Reading a minibinder's interface with sigma-24

The surface this binder covers on the bacterial RNA polymerase subunit sigma-24 is mostly helical, a stretch of hydrophobic side chains bordered by charged and polar ones. The binder has 66 residues and meets it mainly through its second helix. Every structure and outcome here is a computed estimate, and none comes from an experiment.

The target sequence is: MNPPEEQKFLDMINGNRPRILKVCRVYAWNAADRDDLYQEILFQIWRGLPGLKQDTYANTWLYRIAINTSISFVRRRAARGGPAVPLDHEQLTHHIESSQTHDDGAEEQLARLYDAIAQLNEVEKALVTLFLEDFSYEEMAEVLGLSASNVGVMLHRAKKKLLTLMQEAAHE

The starting binder is: MTKPIEEMTMDELREYLRELLAEQAELLSAGDPRYVPVGEETERVMREKLLRYARHFAYGISPDAQ

Computed backbone of the complex, before any changes:
């Protein structure tokens, strides 16, 4: 890639780092896997950037790469004998309790949200992540290769699962 | 923006975030050190949005209610 394309890549990464890190937090549970996933996403963005012909940054394009790379990452790790991303109920309950810090406010609330999203399956994780990033149903459909009507139904179910998980944690 | 993040609606937060991300990208590309405080504000807005959703799912609080 020539120097102007390298600068475009750096600008894209630096302008979107928090968004990419949120995807990594949802799909990879430990710091080492999050680092590996982050580097893999950067690599896939680098590879795909010459195919992006507009000067205009395509938000949907970025998330398509990040989400699909994350799903592939989780599947490859599971195939190599590592634990699958979904955890059973007991593991999540313990994780929530062990993430309790001296800050009983905002950090705990965010950690509970991320821990609950992490219990969803890979497509549900994507739908909720895109919903929280204010994507329309049509944009979500484009990222995931689904119809807009399927997105609506599946997102509704994913949000209900998330609601139950969040309320169960609060009940205990 | 004339009001605190905590008083903004979700639509106002979304618009403000869009503006901050665009400014941060331009400053970073130019090597302008102002990207640091703009980046810090971006993180504050993103965090506020996520907290509202976390409270919504945990307690049923509207994301537009402060």
């Amino acid at each position: 890639m020539n120097p102007p394309e390298e600068q475009k890549f750096l600008d894209m990464i630096n302008g979107n780092r928090p968004r990419i890190l949120k995807v990594c937090r949802v799909y990879a549970w430990n710091a080492a896997d999050r680092d590996d996933l982050y580097q893999e996403i950067l690599f896939q963005i680098w590879r795909g950037l010459p195919g992006l012909k507009q000067d205009t940054y395509a938000n949907t394009w970025l998330y398509r790469i990040a989400i699909n790379t994350s799903i592939s990452f989780v599947r490859r790790r599971a195939a190599r004998g590592g634990p699958a991303v979904p955890l059973d109920h007991e593991q999540l309950t313990h994780h929530i309790e062990s993430s309790q810090t001296h800050d009983d406010g905002a950090e705990e609330q965010l950690a509970r949200l991320y821990d609950a999203i992490a219990q969803l399956n890979e497509v549900e994780k994507a739908l909720v992540t895109l919903f929280l990033e204010d994507f329309s149903y049509e944009e979500m459909a484009e990222v995931l290769g689904l119809s807009a009507s399927n997105v609506g139904v599946m997102l509704h179910r994913a949000k209900k699962k998330l609601l139950t998980l969040m309320q169960e944690a609060a009940h205990e | 923006m004339t009001k605190p993040i905590e008083e903004m609606t979700m639509d106002e937060l979304r618009e403000y975030l869009r503006e901050l991300l665009a400014e941060q990208a331009e400053l970073l590309s130019a090597g302008d050190p102002r990207y640091v405080p703009v980046g810090e504000e971006t993180e504050r807005v993103m965090r506020e949005k996520l907290l509202r959703y976390a409270r919504h799912f945990a307690y049923g609080i509207s994301p537009d209610a402060q």

Each mutant is compared with the baseline, the best design so far.

What happens with R55P, in the binder's second helix? Computed binding goes down sharply. Arg55 hydrogen-bonds to the target's Gln109, and the mutant has no reliable predicted pose. Proline cannot make that bond and probably distorts the helix too.

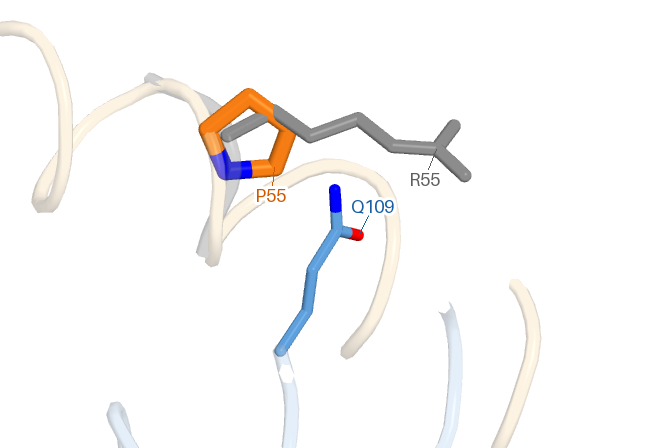
R55P beside the target's Gln109, with the old side chain in gray, the new one in orange and target residues in blue. Only one of the repeated predictions is pictured each time, with dashes for its possible hydrogen bonds; the description keeps to bonds found in a majority of the models.

How does R47I, two turns earlier, compare? Computed binding stays about level. Arg47 forms a salt bridge with the target's Glu107 and rests against Leu110, whereas isoleucine only grazes Leu110. The salt bridge appears to be dispensable.

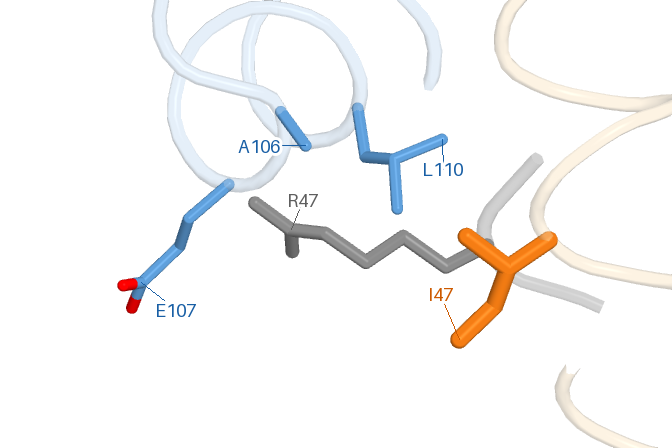
R47I with the target's Ala106, Glu107 and Leu110.

What does A58V do near the end of this helix? It brings computed binding down. Ala58 lightly brushes the target's Met166 and Gln167, and valine sits more fully against Met166. That contact does not explain the loss, though valine's branching next to the backbone generally suits helices poorly.

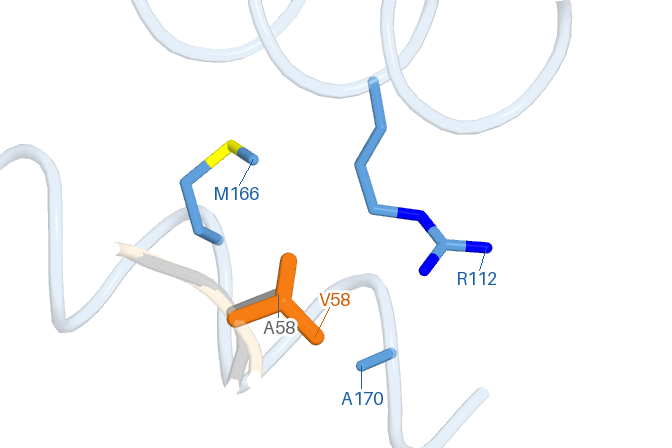
A58V with the target's Arg112, Met166 and Ala170.

In the first helix, what follows from R14W? Computed binding goes down. Arg14 lies against Asp134, in a target loop, and forms a salt bridge with it. Tryptophan keeps the contact without the charge, and the binder's Lys49 also loses its bridge to Asp134. This acidic spot seems to prefer positive partners.

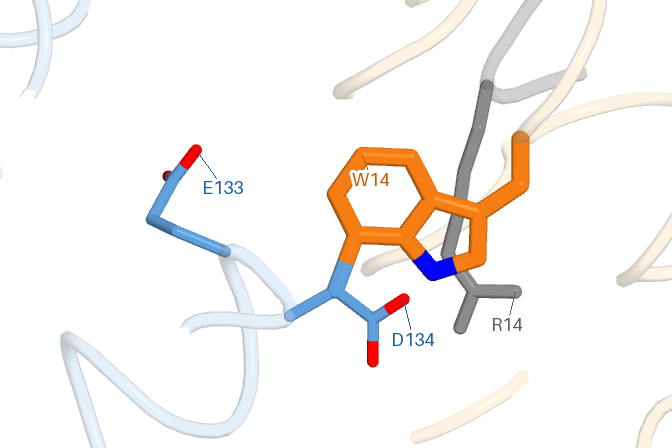
R14W with the target's Glu133 and Asp134.

What about A54D, back in the second helix? Computed binding drops steeply. Ala54 nestles against the target's Gln109 and Leu113, and with aspartate the binder cannot be placed with confidence. A larger, charged group probably fits badly in this close, partly hydrophobic space.

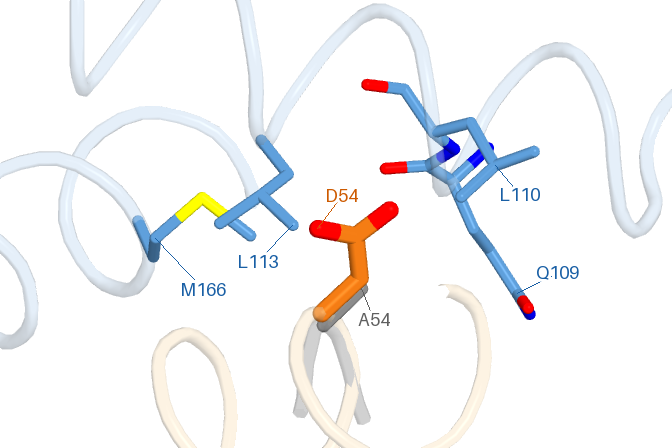
A54D laid onto the baseline's pose, with the target's Gln109, Leu110, Leu113 and Met166.

One turn back, what is the effect of L51D? Computed binding again goes far down. Leu51 covers the target's Ala106 and Leu110, which aspartate scarcely reaches, and the binder's Arg55 loses its hydrogen bond to Gln109. A short, charged side chain is presumably a poor cover for this nonpolar patch.

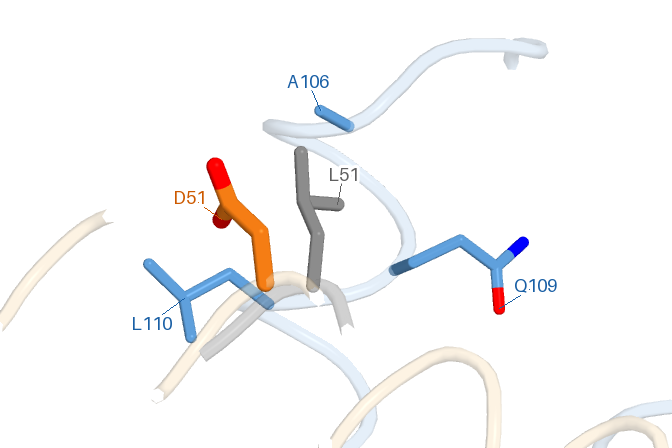
L51D with the target's Ala106, Gln109 and Leu110.

Where does L21A, in the first helix, lead? Computed binding goes up, and this mutant becomes the baseline. Leu21 only skims the target's Gly15 and Arg19, and alanine makes no lasting contact. The contacts leave the gain unexplained, although a smaller side chain might let the binder settle differently.

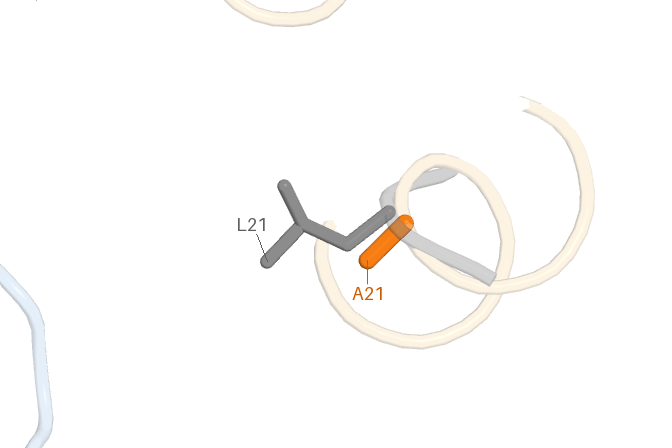
L21A with the old binder laid onto the new pose and no target residue close enough to be drawn.

How does R14W fare with Ala21 in place? Computed binding goes down, this time by a wide margin. Tryptophan again touches the target's Asp134 but cannot replace arginine's salt bridge. A loss in both backgrounds strengthens the case for a positive charge here.

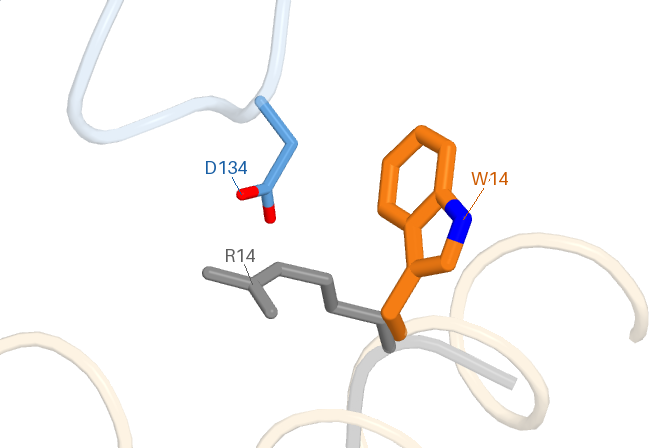
R14W with the target's Asp134.

What comes of F57D, late in the second helix? Computed binding falls a long way. Phe57 lies against the target's Leu162, Leu163 and Met166, while the mutant has no dependable pose. Aspartate removes the ring and brings a charge to a greasy surface, and both changes are likely costly.

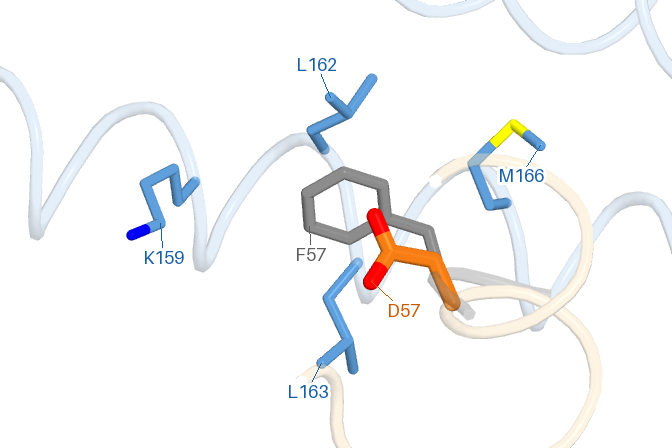
F57D laid onto the baseline's pose, with the target's Lys159, Leu162, Leu163 and Met166.

And F57H, at the same position? Computed binding goes down, though less severely. Of phenylalanine's partners, histidine keeps only Leu163. The binder's Arg14 and Ala58 lose packing on Asp134 and Met166, while its Leu28 and Tyr35 gain contacts near the target's N-terminus. The smaller, more polar ring seems only a partial substitute.

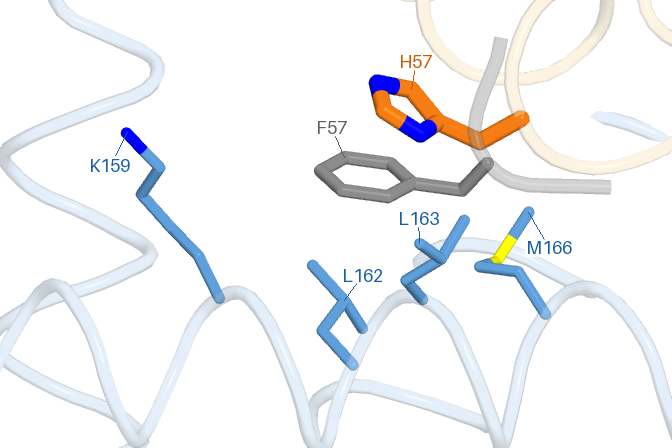
F57H with the target's Lys159, Leu162, Leu163 and Met166.

Next door, what does A58L change? Computed binding hardly moves, and the baseline keeps alanine. Ala58 now rests on the target's Met166, and leucine reaches Gln109 as well. Gains elsewhere, such as the binder's Leu50 meeting Lys22, may be offset by the loss of its Glu43 bridge to Lys22 and its Tyr59 contact with Ala170. Since leucine is tolerated, size alone probably does not explain valine's result.

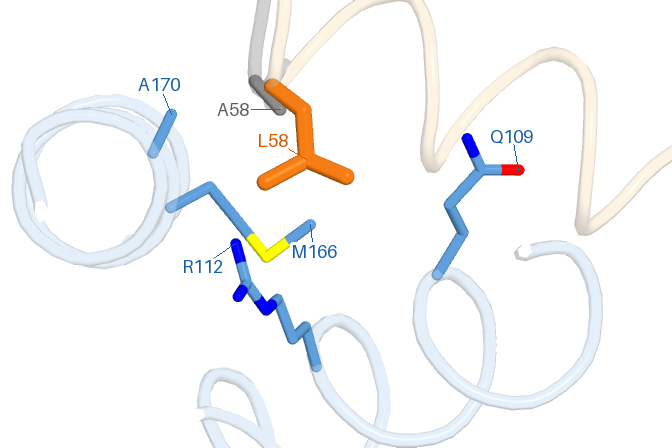
A58L with the target's Gln109, Arg112, Met166 and Ala170.

Returning to position 57, how does F57I do? It sends computed binding sharply down. Isoleucine touches the target's Leu162, Leu163 and Met166, just as phenylalanine does. Although the binder's Leu28 and Met46 gain contacts, its Glu43 loses the bridge to Lys22 and its Lys49 loses a hydrogen bond to the Leu132 backbone. Hydrophobicity alone seems insufficient, and the ring's flat shape may matter.

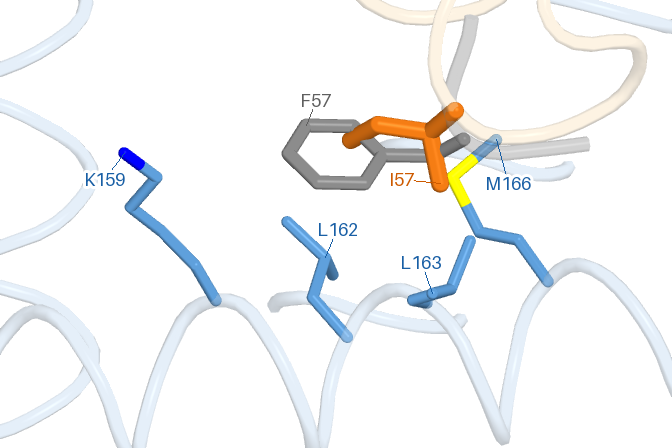
F57I with the target's Lys159, Leu162, Leu163 and Met166.

What does Y35F do at the start of the second helix? Computed binding is essentially unchanged, so tyrosine stays. Tyr35 hydrogen-bonds to the target's Asp11 and leans on Asp11 and Asn14. Phenylalanine gives up the bond, keeps the packing and also meets Gly15, suggesting that the hydroxyl adds little.

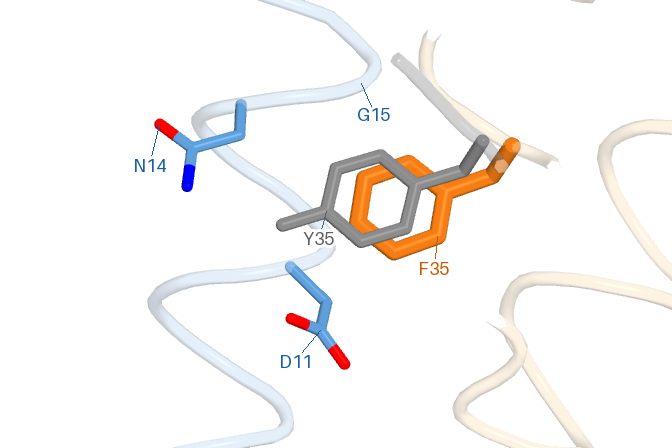
Y35F with the target's Asp11, Asn14 and Gly15.

What is the result of Y53K, farther along that helix? Computed binding goes down heavily. Tyr53 lies on the target's Phe131 and Leu132. Lysine touches both and adds a salt bridge to Asp134, but the binder shifts. Its Leu50 and Phe57 gain contacts, while Arg14's packing on Asp134, Glu43's bridge and Lys49's backbone bond disappear. The new charge pair apparently cannot make up for the ring.

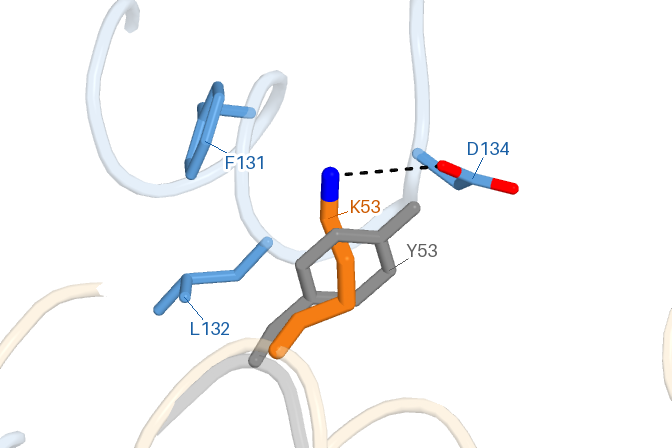
Y53K with the old binder laid onto the new pose, beside the target's Phe131, Leu132 and Asp134.

How about L50D, one turn before it? Computed binding goes up, and the replacement joins L21A in the baseline. Leu50 sits against the target's Leu113 and Leu132. Aspartate instead forms a salt bridge with Lys22, which the binder's Glu43 gives up, and both touches and hydrogen-bonds to Tyr114. The binder's Met46 and Leu51 also gain contacts with Arg19 and Gln109. Well-placed polar partners probably outweigh the lost leucine packing and the like charge of the target's nearby Glu133.

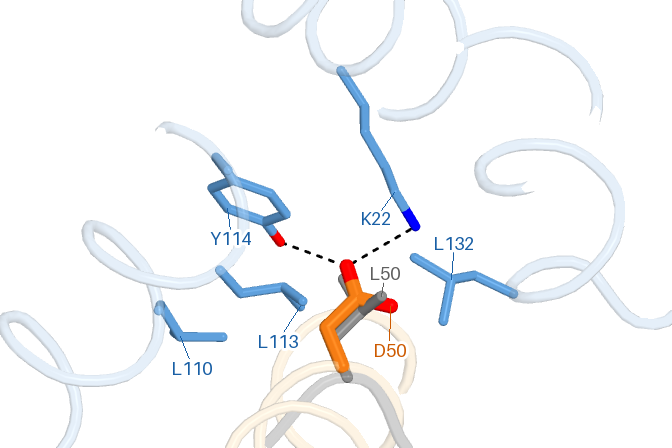
L50D with the target's Lys22, Leu110, Leu113, Tyr114 and Leu132.

What happens with L28F, late in the first helix? Down goes computed binding. Leu28 rests on the target's Asp11, whereas phenylalanine reaches its Lys8, Met12 and Leu52. The binder's Tyr35 trades Asn14 for Asp11, Met12 and Asn16, and its Lys49 loses the bond to the Leu132 backbone. The bulkier ring may gain local contact at the expense of the overall fit.

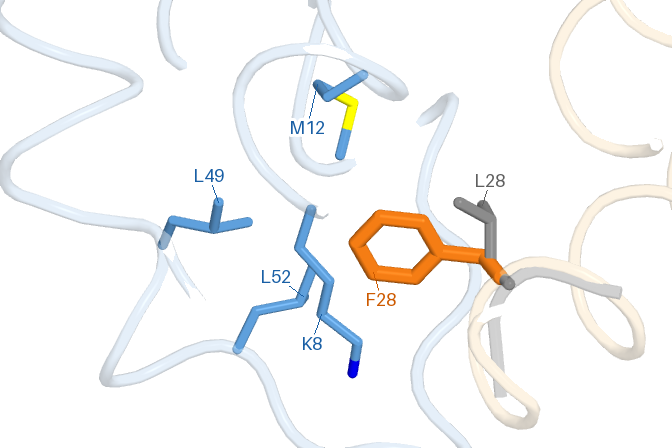
L28F with the old binder laid onto the new pose, beside the target's Lys8, Met12, Leu49 and Leu52.

The best design carries L21A and L50D. Its computed binding is far above that of the start, and its interface is predicted with confidence.

Its sequence is: MTKPIEEMTMDELREYLRELAAEQAELLSAGDPRYVPVGEETERVMREKDLRYARHFAYGISPDAQ

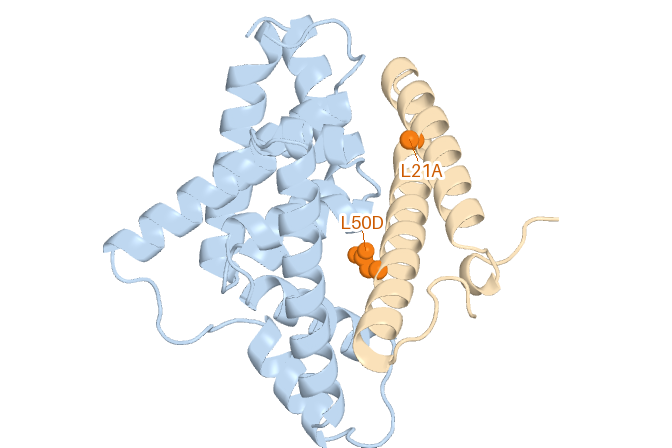
The whole final complex, with the target in pale blue, the binder in pale orange and the side chains that differ from the start as orange spheres.

For this target, the predictions favor a second helix with a mostly nonpolar face: Leu51 over the target's Ala106 and Leu110, a small Ala54 against Leu113, Tyr53 on Phe131 and Leu132, and Phe57 on Leu162, Leu163 and Met166. They favor charge where it has suitable partners, with the binder's Arg14 at Asp134 and its Asp50 at Lys22 and Tyr114. Alanine is preferred to leucine at binder position 21, while position 47 tolerates isoleucine, 35 phenylalanine and 58 leucine.

The predictions argue against aspartate at binder positions 51, 54 and 57, proline in place of Arg55, and trading the rings at 53 and 57 for the alternatives tried. They also disfavor tryptophan at 14, phenylalanine at 28 and valine at 58. An added contact seems to help only when the rest of the binder stays well seated.